Student: What is the target, and where does the binder sit?

Tutor: It is a sigma-70 family RNA polymerase sigma factor from Stomatobaculum, possibly one domain of it. The site is a helical surface mixing hydrophobic, polar and charged side chains. All structures and outcomes here are computed predictions rather than measurements.

Student: The target sequence is: MLLIEMIRMLRTGNSKVMEEIYKKMYPLLAAEASKTHFMEYDDAMQEYCFALFLALRQVRELATEAQALAYCKTVVRHHFCKLYRSYVRKGKAEYAEEELPERICHDGEIERILLETALRRELQGFTEKKRNILEELYLSGETETAVAQKYAVSRQYVNRLKREFRVQAEQYLC

The starting minibinder, 64 residues long, is: SLSEDELVELFKRLFRELRRAAREEGDAKKPAKRIIREIKKVENPELAGFYWWLFKLLKKLLGL

Give me a call on K60Y in binder helix 3: keep, cut, or indifferent?

Tutor: Cut; predicted binding worsens. K60 forms a salt bridge with target E19, which a neutral tyrosine cannot replace. The tyrosine's placement is uncertain, so the lost charge pair is only a likely explanation.

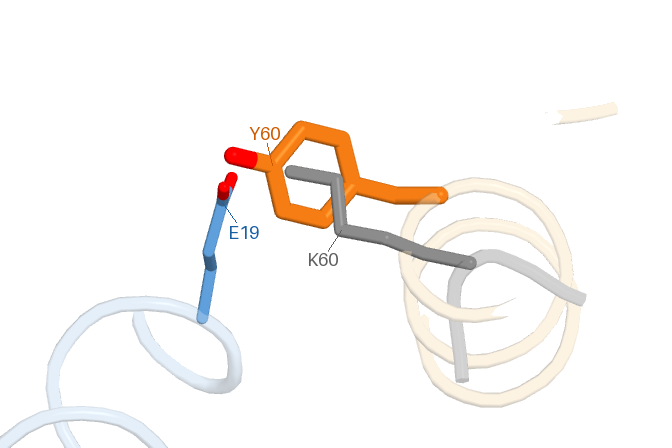
K60Y beside target E19, with the old side chain gray, the new one orange and target residues blue. Only one of the repeated predictions is pictured each time, with dashes for its possible hydrogen bonds; only those that persist from model to model count as bonds in the text.

Student: Does Y51F in helix 3 make this a weaker binder?

Tutor: No, a far stronger one in the prediction, and it becomes the working design. Y51 only grazes target F50 and L54, whereas F51 packs against target F50. Shedding the hydroxyl probably suits that hydrophobic patch. The pose also shifts: binder V8 reaches target F50, and binder K12 engages target Q46 and E47, while binder F11, F15 and R16 each lose an interaction. The gain may reflect this whole rearrangement.

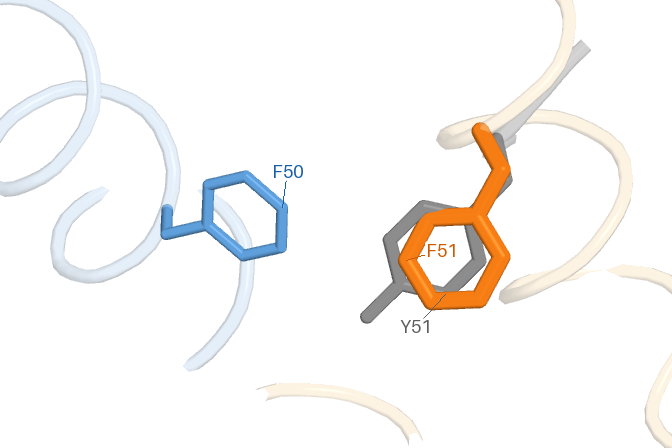
Y51F beside target F50, with the old binder laid onto the new pose.

Student: What happens to binding if we go with E46S in helix 3?

Tutor: Nothing really; the prediction is roughly unchanged, so E46 stays. Glutamate touches target G13 and pairs with target R57. Serine hydrogen-bonds to that arginine instead, and new packing by binder L47, F50 and W53 may make up the difference.

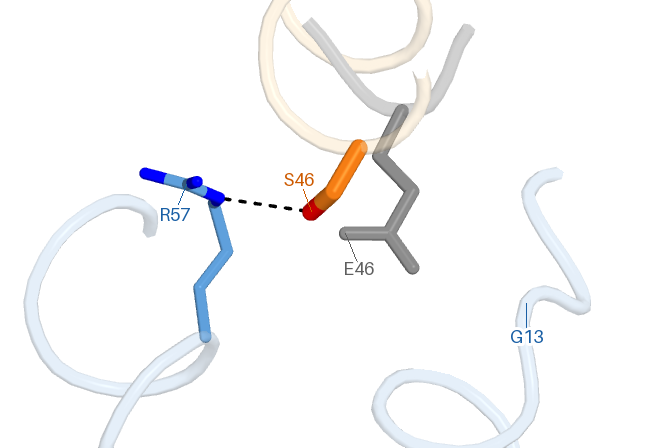
E46S with target G13 and R57.

Student: Keep, cut, or indifferent on W53K in helix 3?

Tutor: Cut; modelled binding worsens sharply. The tryptophan lies against target M18, E19, Y22 and C49 and hydrogen-bonds to E19. Lysine rests only on target S15 and M18, and the pose shifts. A slender, charged chain apparently cannot replace the broad ring.

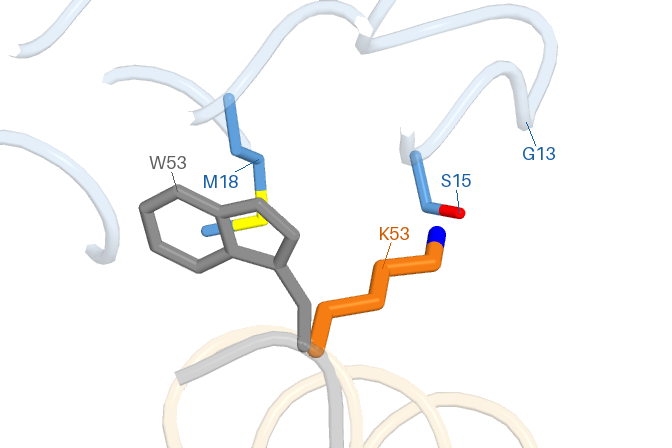
W53K with target G13, S15 and M18, the old binder laid onto the new pose.

Student: Does F50M in the binder's helix 3 weaken binding?

Tutor: Yes, it is predicted to be far weaker. The ring nestles among target M18, C49, F50 and F53. Methionine keeps target M18 and F53 but trades the others for L54 and R57. The binder shifts, and its K12 loses hold of target Q46 and E47. Hydrophobicity alone seems insufficient here.

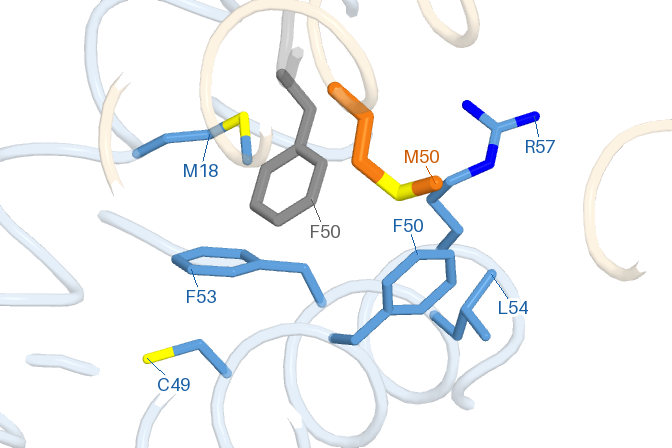
F50M among target M18, C49, F50, F53, L54 and R57.

Student: What happens with N44D, in a binder loop?

Tutor: Predicted binding hardly moves, so N44 stays. Asparagine just brushes target R57, while aspartate forms a salt bridge with it. Binder E46 already pairs with that arginine, so another acid may add little.

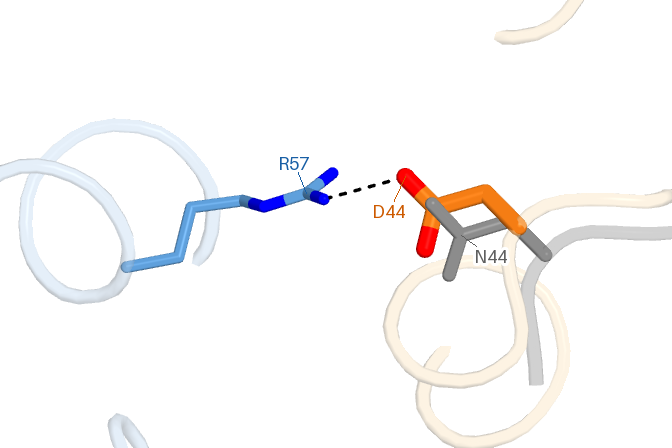
N44D beside target R57.

Student: What is your call on E24Q in helix 1?

Tutor: Indifferent; computed binding is flat, and E24 stays. Neither side chain holds a consistent contact with the target, which probably explains why removing the charge matters so little.

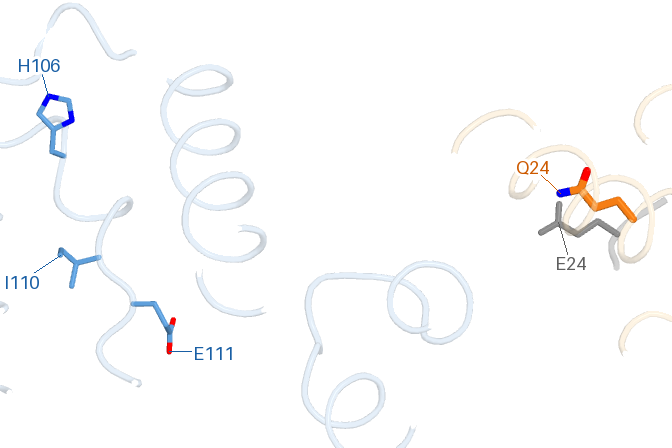
E24Q with target H106, I110 and E111.

Student: Does R16Q in helix 1 make the binder weaker?

Tutor: Yes, far weaker, as modelled. R16 packs against target D43 and forms a salt bridge with it. Glutamine still touches D43 and hydrogen-bonds to it, which suggests that the positive charge is what counts.

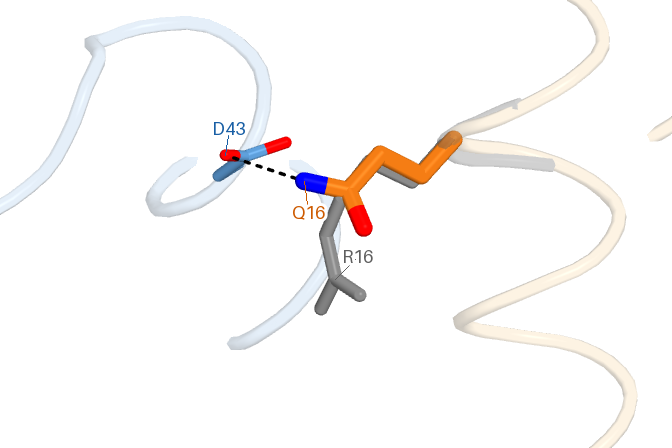
R16Q beside target D43.

Student: What happens if we go with R19P, also in helix 1?

Tutor: Expected binding gets much weaker. R19 lies against target D42, pairs with D43 and hydrogen-bonds to Q46. Proline merely touches target D43, and binder K12 loses its links to target Q46 and E47. Proline also lacks the backbone NH that helices use, so this trial cannot separate lost contacts from helix strain.

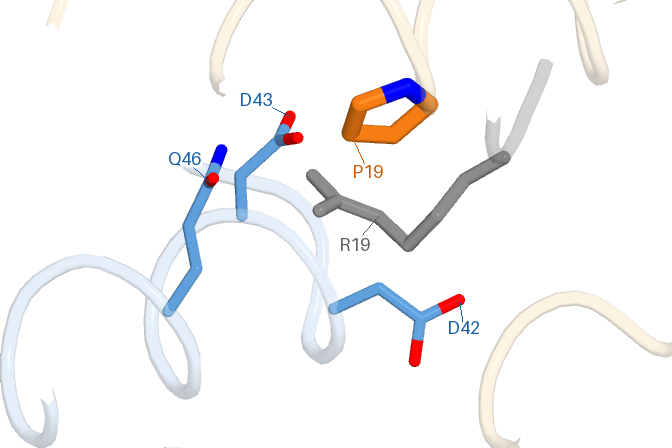
R19P with target D42, D43 and Q46.

Student: Give me a call on L54Y in the binder's helix 3.

Tutor: Keep; predicted binding improves, and the substitution joins Y51F in the working design. Leucine contacts only target F50, while tyrosine spans target Q46, C49 and F50. Binder W53 also gains contact with target F53. The larger ring plausibly fills space where hydrophobic surface meets polar surface.

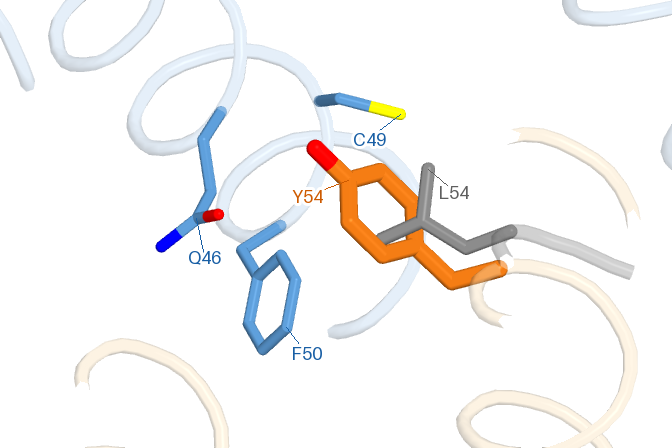
L54Y with target Q46, C49 and F50.

Student: Does G49M in helix 3 weaken binding?

Tutor: No, predicted binding is about the same, and G49 stays. Glycine skims target M18, and methionine only skims target S15, so the added bulk seems to find nothing to fill.

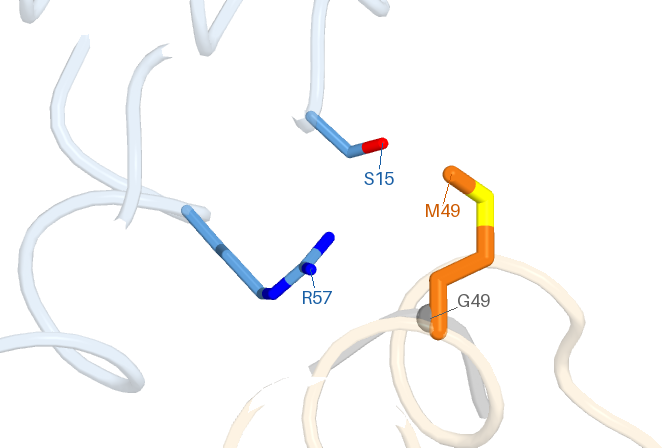
G49M with target S15 and R57.

Student: What happens to binding with E4W, early in helix 1?

Tutor: Very little in the prediction, so E4 stays. Its salt bridge with target R57 gives way to a glancing contact with target L54, and binder F50 loses touch with target M18. That bridge appears dispensable on its own.

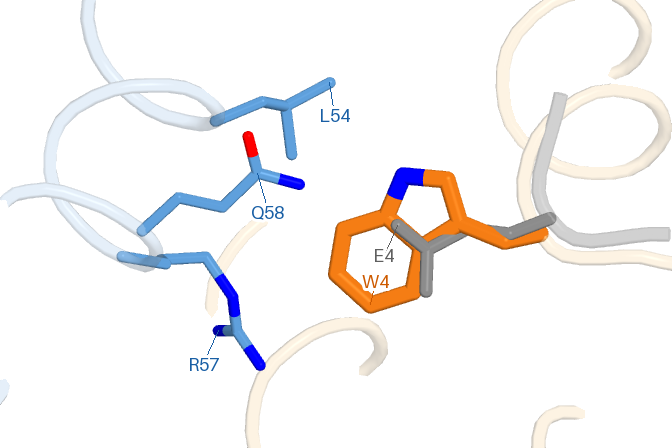
E4W with target L54, R57 and Q58.

Student: Keep, cut, or indifferent on K12Y in helix 1?

Tutor: Cut; computed binding worsens. K12 packs against target E47 and F50, forms a salt bridge with E47 and has a backbone hydrogen bond with target Q46. Tyrosine keeps that hydrogen bond and lies against Q46 and E47. Losing the charge pair and the contact with target F50 is the likely cost.

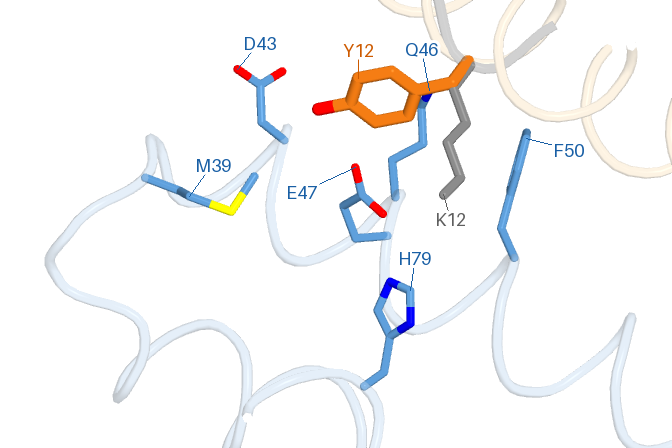
K12Y with target residues including Q46, E47 and F50.

Student: Does K56E in helix 3 make this a weaker binder?

Tutor: No, modelled binding is essentially unchanged, and K56 stays. Neither residue engages the target steadily, which presumably lets the position tolerate a charge reversal.

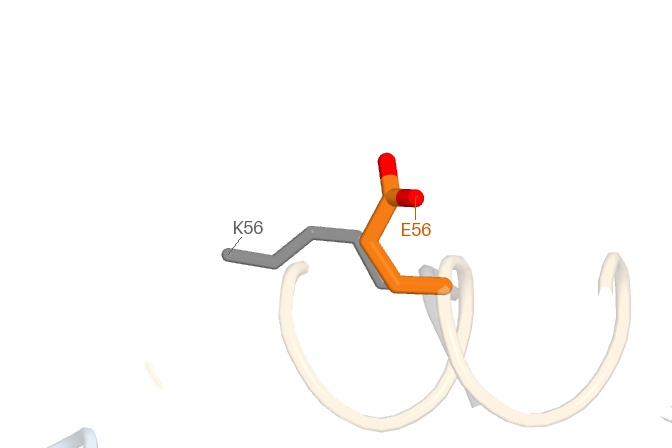
K56E, with no target residue close enough to be drawn.

Student: What happens if we go with F50D in the binder?

Tutor: Predicted binding gets far weaker. The ring packs against target M18, F50 and F53. Aspartate keeps M18 but loses both aromatic partners. It pairs with target R57, while binder E4 and E46 lose their bridges to that arginine. As with methionine, the missing ring is the probable cause.

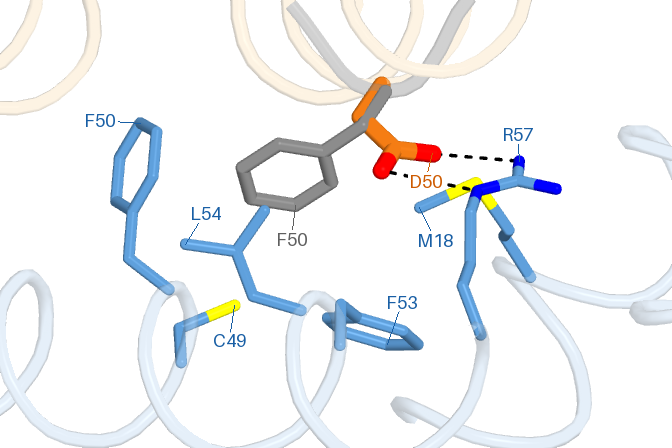
F50D among target M18, C49, F50, F53, L54 and R57.

Student: What is your call on W53M?

Tutor: Cut; expected binding worsens greatly. W53 covers target M18, E19, Y22, C49 and F53, while methionine reaches only target S15 and M18, just as lysine does. Since both a charged and a neutral chain fare badly, the ring's size and shape seem decisive.

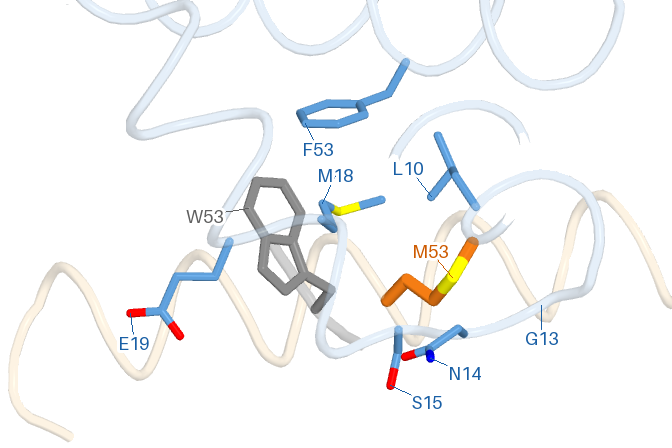
W53M with target residues including S15, M18, E19 and F53.

Student: Which design comes out best?

Tutor: The one carrying Y51F and L54Y. It is predicted to bind far better than the start, with a confidently modelled interface. Its sequence is: SLSEDELVELFKRLFRELRRAAREEGDAKKPAKRIIREIKKVENPELAGFFWWYFKLLKKLLGL

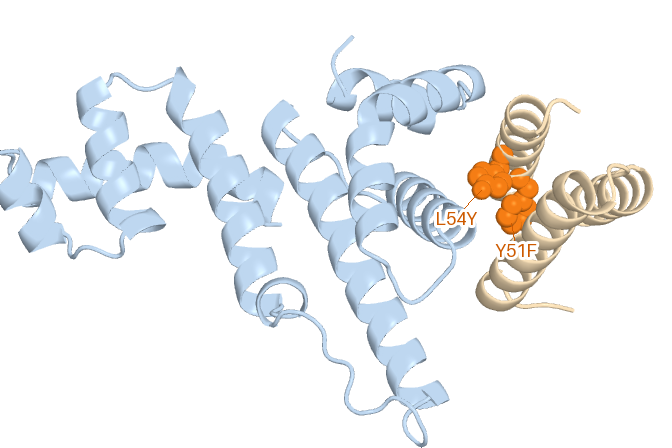
The final complex, with the target pale blue, the binder pale orange and the Y51F and L54Y side chains as orange spheres.

Student: So what does this target want from a binder?

Tutor: The predictions favor an aromatic face on binder helix 3: F50 and W53 against the patch around target M18 and F53, with binder F51 and Y54 against target F50. Phenylalanine beats tyrosine at position 51, while tyrosine beats leucine at 54.

They also favor positive side chains opposite the target's acids: binder K12 with E47, R16 and R19 with D43, and K60 with E19. The substitutions tried at binder positions 4, 24, 44, 46, 49 and 56 make little difference. The predictions argue against replacing the rings at binder positions 50 and 53 with nonaromatic side chains, neutralizing those positive residues, or putting proline at position 19.